Designing a minibinder against glyceraldehyde-3-phosphate dehydrogenase

The target is glyceraldehyde-3-phosphate dehydrogenase (NAD(P)(+)) (phosphorylating).

Target sequence: MVESTGRFTDRKGASKHLKAGAKKVLLSAPGKNPDITIVKGVNEHLYDKGKHHIISNASCTTNCLAPIVKVLNDNFGIDVGFMVTVHAYTADQRIVDGPHKDLRRARSAALSIVPTTTGAAKAVAEVIPALKGKIDGMAMRVPVADGSIVDFVCELEKKPSIAEINQVFKTISQHELKGIIEYSEDSLVSADIIGNPHSSIFDSQLTRTLPIPEHEMVEIVGWYDNEWGYSNRVVDVMQIL

Starting binder: DRIRRLARMAIAIIRRRFPGITAEELLELVEIAEERMANGGFDVDDDVDYDDEEFVKEVAELYEAMKEIIEEEQ

Folding the sequences together gives this model.
Amino acid sequence: MVESTGRFTDRKGASKHLKAGAKKVLLSAPGKNPDITIVKGVNEHLYDKGKHHIISNASCTTNCLAPIVKVLNDNFGIDVGFMVTVHAYTADQRIVDGPHKDLRRARSAALSIVPTTTGAAKAVAEVIPALKGKIDGMAMRVPVADGSIVDFVCELEKKPSIAEINQVFKTISQHELKGIIEYSEDSLVSADIIGNPHSSIFDSQLTRTLPIPEHEMVEIVGWYDNEWGYSNRVVDVMQIL
Amino acid sequence: DRIRRLARMAIAIIRRRFPGITAEELLELVEIAEERMANGGFDVDDDVDYDDEEFVKEVAELYEAMKEIIEEEQ
Repeated sequence: MVESTGRFTDRKGASKHLKAGAKKVLLSAPGKNPDITIVKGVNEHLYDKGKHHIISNASCTTNCLAPIVKVLNDNFGIDVGFMVTVHAYTADQRIVDGPHKDLRRARSAALSIVPTTTGAAKAVAEVIPALKGKIDGMAMRVPVADGSIVDFVCELEKKPSIAEINQVFKTISQHELKGIIEYSEDSLVSADIIGNPHSSIFDSQLTRTLPIPEHEMVEIVGWYDNEWGYSNRVVDVMQIL
Repeated sequence: DRIRRLARMAIAIIRRRFPGITAEELLELVEIAEERMANGGFDVDDDVDYDDEEFVKEVAELYEAMKEIIEEEQ
């Protein structure tokens, strides 16, 4: 029997399900101290049925970012990178401001952006350990119904052209990462993403170089349906268990 | 130096995602993120270990570097 939980679940809570007779516990969110964190398309081959009983499927943002980062690192080598997710507000989110006497917060809400700390980029190191200490990130919550973006800027060791980067993603989306990464040449907006089951929709129109002092950086953009894409990954991981 | 590289990347992304954002508006976003972290405000879709002292320290240093860079550009 496989149990699925979608909340802030630690090992102690997950162990109660095992003691109650479940053979596996799948955390449909990042978990504290799982036996393994799995992102489909990145590290699911490391799953050991005999050893791994508490499994995390990470977050929707990590599921979008990690395949992109794996492709970049495998082909070009990542030295350092930073991710900003522009993430949809959902009706169920309970981002609660502290005591609020400050009209400046009301003006920031009028800008319709809620900046927040996220560990989703750092969590990539749980599934790609070679990148520990190299990747970090931040989140910007915006008032859209569904459909989120990951914007990733990095320094690559091999210095490929934009065309070389795009071709690698086009090829791998048709083969090894088919169903995980979709390659798009369309002019996408968040509304176009709704209902797409891929973990990441690579936006080839937005691949570019950024002039940052003393470094040439590359910008990669991936879109995702933060609800439907992630739900598909939860089902995929349950089938592996 | 690594923290300032990350801060420049963060600023660059935010400016590209929100074209026309002013330095004052960008500083405000960073200050809100700092205040939320200090008050335990989290991204509810992300199970982040805010008890990790190294992570919290690194994020605090990142936010300070971002503010310094934005102010230098004014």

All structures and effects described here are model predictions, and none has been checked by experiment.

1. The mutation p.Ala33Tyr enlarges a helix 2 residue of the binder that rests on the target's Pro115. Does predicted binding go up, down, or stay flat? Down, sharply. The tyrosine adds contacts with the target's Thr116 and Met138 and a hydrogen bond to the Ala139 backbone, but binder residues Ile13 and Arg17 lose packing. The ring probably wedges helix 1 out of place.

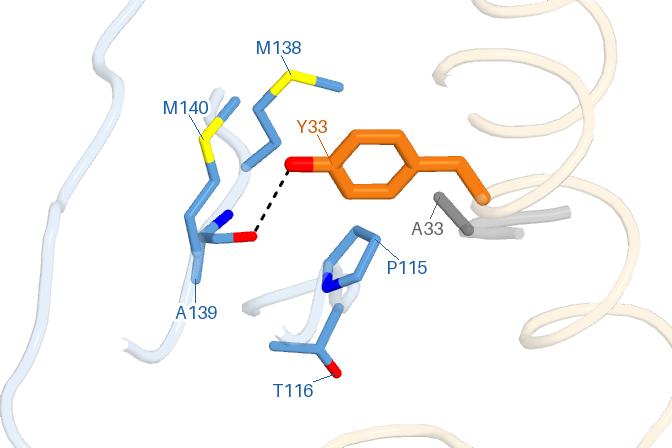
Mutation p.Ala33Tyr near Pro115, Thr116 and Met138, with the old side chain gray, the new one orange and target residues blue. The close-ups each come from a single predicted structure, whose polar contacts are dashed; only those that persist from model to model count as bonds in the text.

2. In binder helix 1, p.Ile13Val shortens a side chain that lies on the target's Phe82, Met83, Val84, Asp151 and Val153. Is the mutant predicted to stick better? No, much worse. Valine reaches only the target's Val84 and Met140, and the pose shifts. Isoleucine's extra carbon seems necessary to fill this largely nonpolar patch of strands.

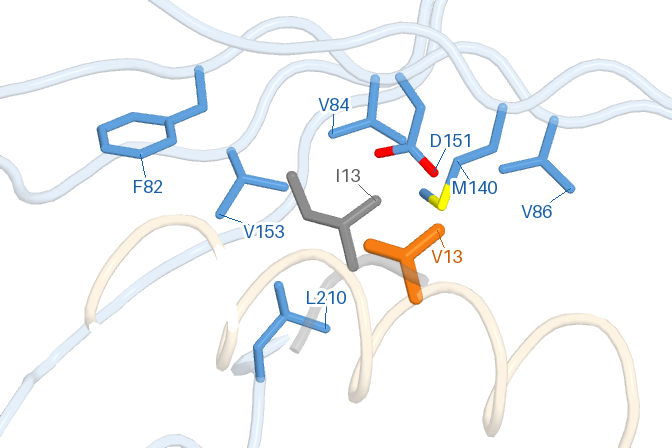
Mutation p.Ile13Val with the target's Phe82, Val84, Met140 and Val153.

3. The binder's Arg17, in helix 1, touches the target's Val86 and forms a salt bridge with Asp151. Could p.Arg17Phe cost the binder some grip? Yes, the modelled grip loosens greatly. Phenylalanine contacts the target's Val86, Ile149 and Asp151 but cannot pair with a charge, and the binder's Phe18 loses packing. Covering an aspartate with a nonpolar ring is probably costly.

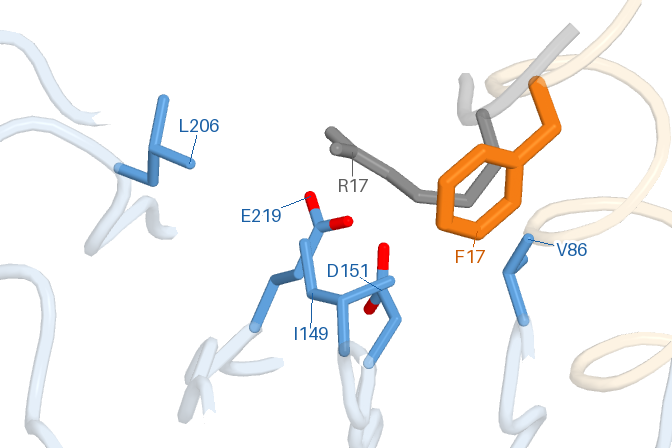
Mutation p.Arg17Phe with the target's Val86, Ile149 and Asp151.

4. Asp43, in the binder's long loop, lies against the target's Thr116 and pairs with Arg141. Does p.Asp43Trp affect binding? It seems to: predicted binding weakens severely. The mutant cannot be placed on the target with confidence, so its contacts are unknown. Either the lost charge or the added bulk could be responsible.

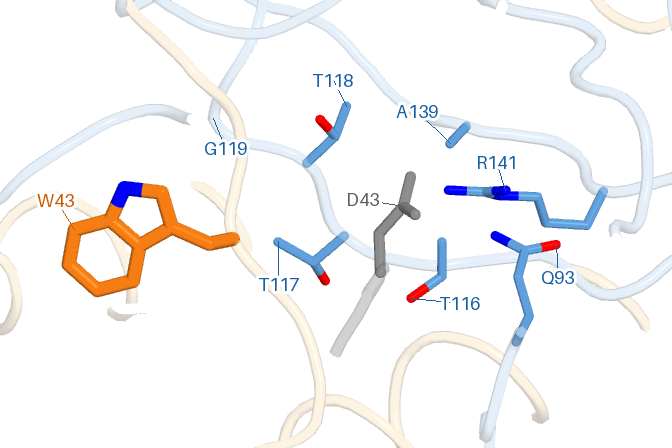
Mutation p.Asp43Trp laid onto the earlier pose, near the target's Thr116 and Arg141.

5. The mutation p.Asp43Ser gives that same binder position, beside the target's Thr116 and Arg141, a small polar side chain. Is this a gain or a loss? Seemingly a large loss in predicted binding. The pose shifts, leaving serine just grazing the target's Ser28 and Ala29. Since small and large neutral replacements both fare badly, the negative charge is probably what matters.

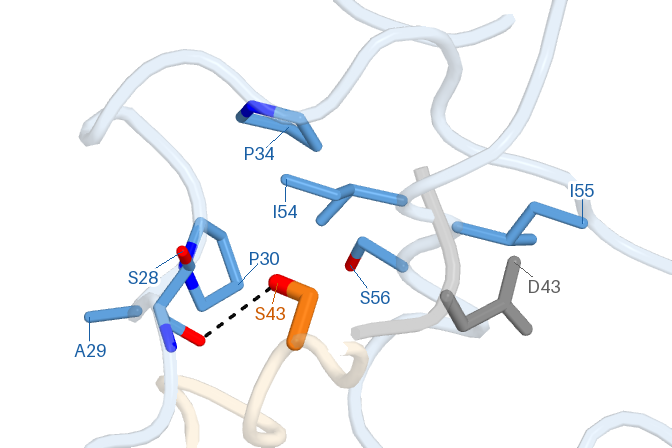
Mutation p.Asp43Ser, with the old binder laid onto the new pose near the target's Ser28 and Ala29.

6. Just past helix 1, the binder's Phe18 covers the target's Val86, Ile113, Met140 and Val142. Does p.Phe18Leu represent an improvement? No, a predicted regression. Of these target residues, leucine retains only Ile113. It is hydrophobic too, but apparently lacks the breadth to span this patch.

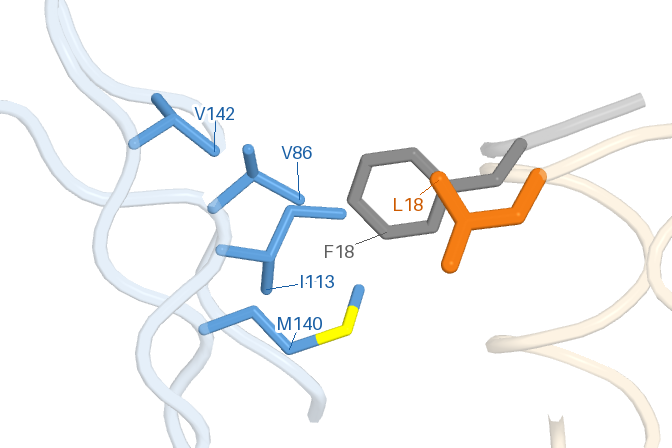
Mutation p.Phe18Leu with the target's Val86, Ile113, Met140 and Val142.

7. Arg16, in binder helix 1, forms a salt bridge with the target's Glu219 while lying against the like-charged Arg208. With p.Arg16Trp, is computed binding up, down, or flat? Far down. No reliable pose emerges. Any relief from repulsion is presumably outweighed by losing the salt bridge or accommodating a rigid ring.

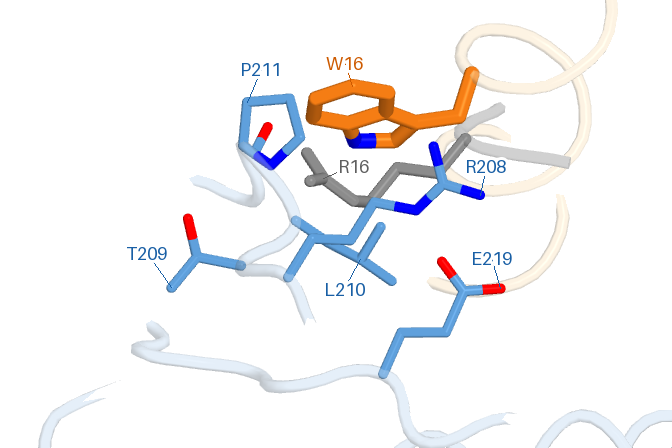
Mutation p.Arg16Trp with the target's Arg208, Leu210 and Glu219.

8. In helix 2, the binder's Leu29 nestles against the target's Ile113 and Pro115. Should p.Leu29Tyr make the binder stick better? No, predicted binding is far worse. Tyrosine keeps the target's Pro115 but loses Ile113, and the binder's Ile13 and Arg17 shed contacts. As at position 33, a ring here seems to disturb the seating of helix 1.

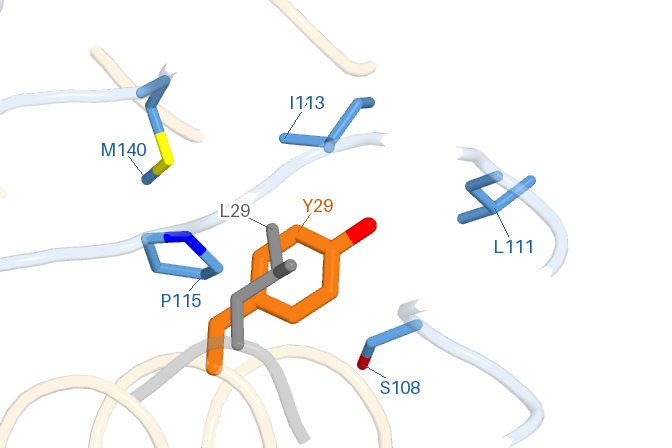
Mutation p.Leu29Tyr with the target's Ile113 and Pro115.

9. The binder's Ala10, in helix 1, sits on the target's Phe82. Might p.Ala10Met cost some grip? Yes, the predicted grip is much looser. The model settles on no trustworthy arrangement of the complex. The helix probably lies too close to the target here to admit a long side chain.

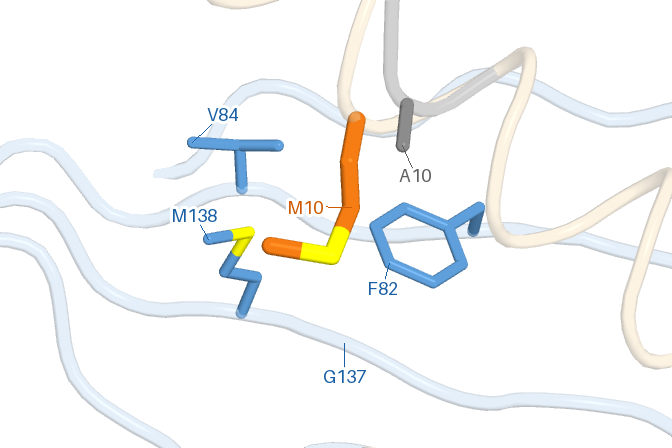
Mutation p.Ala10Met laid onto the earlier pose, near the target's Phe82, Val84 and Met138.

10. Early in helix 1, the binder's Arg5 touches the target's Val80 and forms salt bridges with Asp79 and Glu155. Does p.Arg5Asn make a difference? It appears to: modelled binding weakens. Asparagine makes no lasting contact, and the binder adopts a different pose. A long, positive side chain likely anchors this end of the helix to the acidic pair.

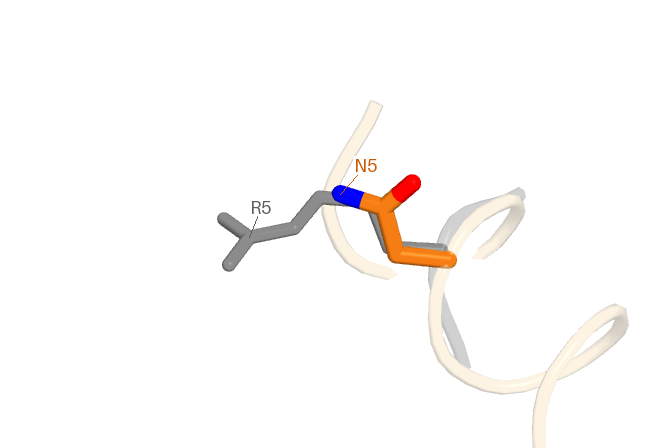
Mutation p.Arg5Asn, with the old binder laid onto the new pose and no target residue near enough to draw.

11. The mutation p.Asp46Gly removes a side chain in the binder's long loop that touches the target's Ala120. Would you call it a gain or a loss? A loss, by prediction. Glycine only brushes the target's Pro30, and the loop's contacts rearrange, breaking the salt bridge from binder Asp43 to target Arg141. Glycine may leave the loop too flexible.

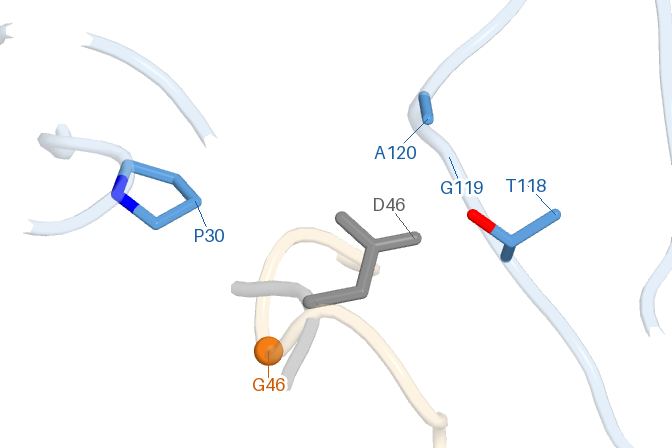
Mutation p.Asp46Gly with the target's Pro30, Gly119 and Ala120.

12. At the start of helix 1, the binder's Arg2 hydrogen-bonds to the backbone of the target's Gly133. Is p.Arg2Asp an improvement? No, predicted binding declines. Aspartate finds no stable partner, plausibly because it is short and cannot donate a hydrogen bond to a backbone carbonyl.

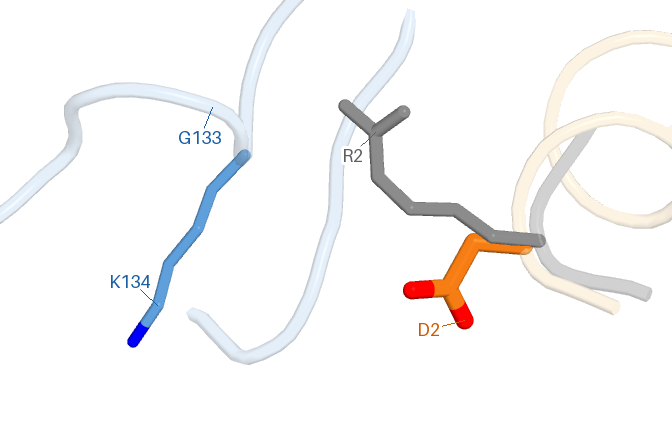
Mutation p.Arg2Asp with the target's Gly133 and Lys134.

13. In helix 3, the binder's Val59 touches Thr117 in a target loop. Does p.Val59Met send predicted binding up, down, or leave it flat? Up, and this mutant replaces the starting design as the incumbent. Methionine still touches Thr117, while binder Tyr50 loses its hydrogen bond to that residue's backbone, so the contacts do not explain the gain. Methionine may fit more snugly or suit the helix better than branched valine.

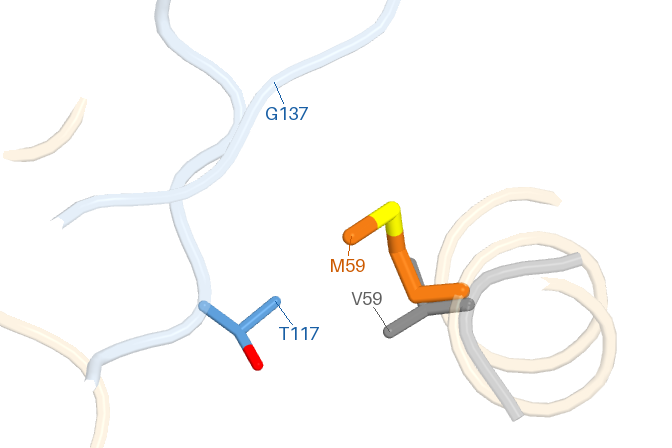
Mutation p.Val59Met with the target's Thr117 and Gly137.

14. The incumbent's loop residue Asp47 has no persistent contact with the target. Does p.Asp47Tyr help it stick? No, predicted binding stays roughly where it was, and the mutation is not kept. Tyrosine finds no steady partner either. Some contacts change elsewhere, but this side chain appears to contribute little.

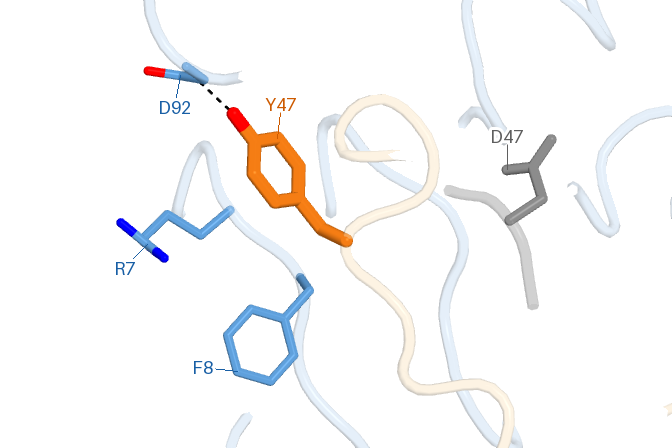
Mutation p.Asp47Tyr, with the old binder laid onto the new pose near the target's Arg7, Phe8 and Asp92.

15. With Met59 in place, the binder's Asp46 hydrogen-bonds to the target's Thr118 and to the backbone of Gly119 and Ala120. Could p.Asp46Gly cost this incumbent some grip? Yes, the computed grip loosens. Glycine merely skims the target's Gly6, Arg7 and Phe8. Both glycine mutants suggest that aspartate holds the binder's loop against the target loop around Ala120.

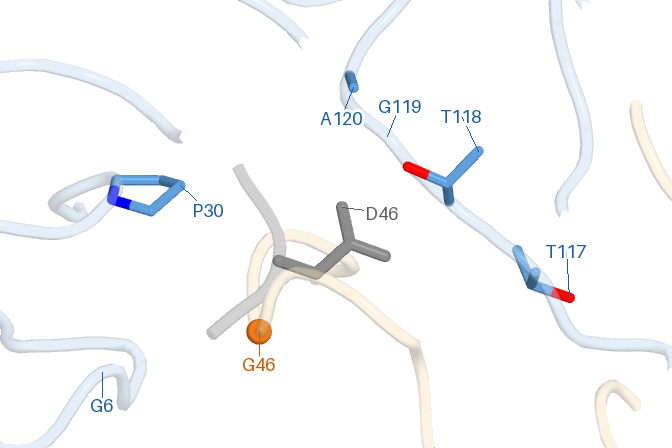
Mutation p.Asp46Gly with the target's Gly6, Thr118, Gly119 and Ala120.

16. In helix 1, the binder's Leu6 contacts the target's Val80, Phe82 and Asp136. Does p.Leu6Met affect binding? It seems to: predicted binding improves, and this mutant, which retains Met59, becomes the incumbent. Methionine keeps those contacts and extends to the target's Lys134 and Ile135. Its longer, unbranched chain probably follows this surface more closely.

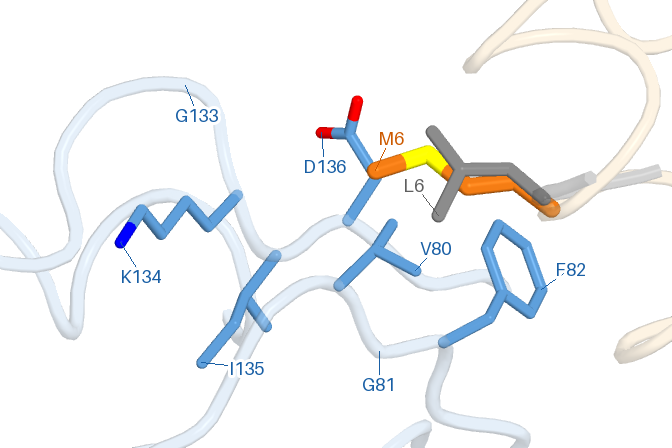
Mutation p.Leu6Met with the target's Val80, Phe82, Lys134, Ile135 and Asp136.

17. In the incumbent carrying Met6 and Met59, loop residue Asp47 still makes no steady target contact. Is p.Asp47Tyr a gain or a loss here? Seemingly neither; the prediction is a wash, and the incumbent stays. Tyrosine now leans on the target's Pro30, but this contact apparently adds too little to matter.

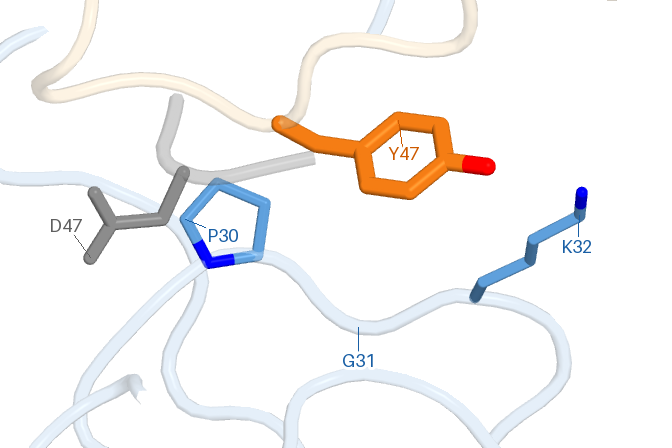
Mutation p.Asp47Tyr, with the old binder laid onto the new pose near the target's Pro30, Gly31 and Lys32.

The best design overall carries p.Leu6Met and p.Val59Met. It is predicted to bind better than the starting binder, and its interface is modelled with confidence.

Final binder: DRIRRMARMAIAIIRRRFPGITAEELLELVEIAEERMANGGFDVDDDVDYDDEEFVKEMAELYEAMKEIIEEEQ

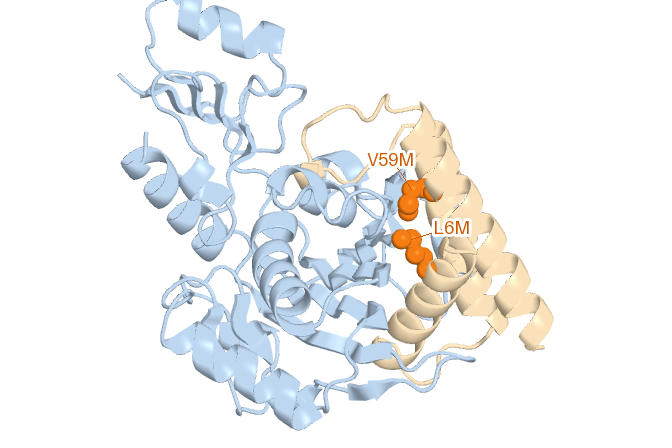
The final complex, with the target pale blue, the binder pale orange and the side chains changed by p.Leu6Met and p.Val59Met as orange spheres.

The predictions favor a binder that lays closely fitted nonpolar side chains across the target's strands around Val80, Phe82, Val84 and Met140. On the binder, that means methionine at position 6, a small residue at 10, isoleucine at 13 and a broad ring at 18. Leu29 and Ala33 suit the surface around the target's Pro115, and Met59 is preferred to valine beside its Thr117.

Around this core, the predictions favor complementary polar partners. Binder Arg5 meets target Asp79 and Glu155, Arg16 meets Glu219, Arg17 meets Asp151, and Arg2 reaches the Gly133 backbone. In the binder's long loop, aspartate is preferred at 43, opposite the target's Arg141, and at 46, while position 47 accepts aspartate or tyrosine.

The changes to avoid are added bulk at binder positions 10, 29 and 33, smaller side chains at 13 and 18, glycine at 46, and replacements that remove the salt bridges or Arg2's hydrogen bond. A new contact is of little use if it unseats those that already fit.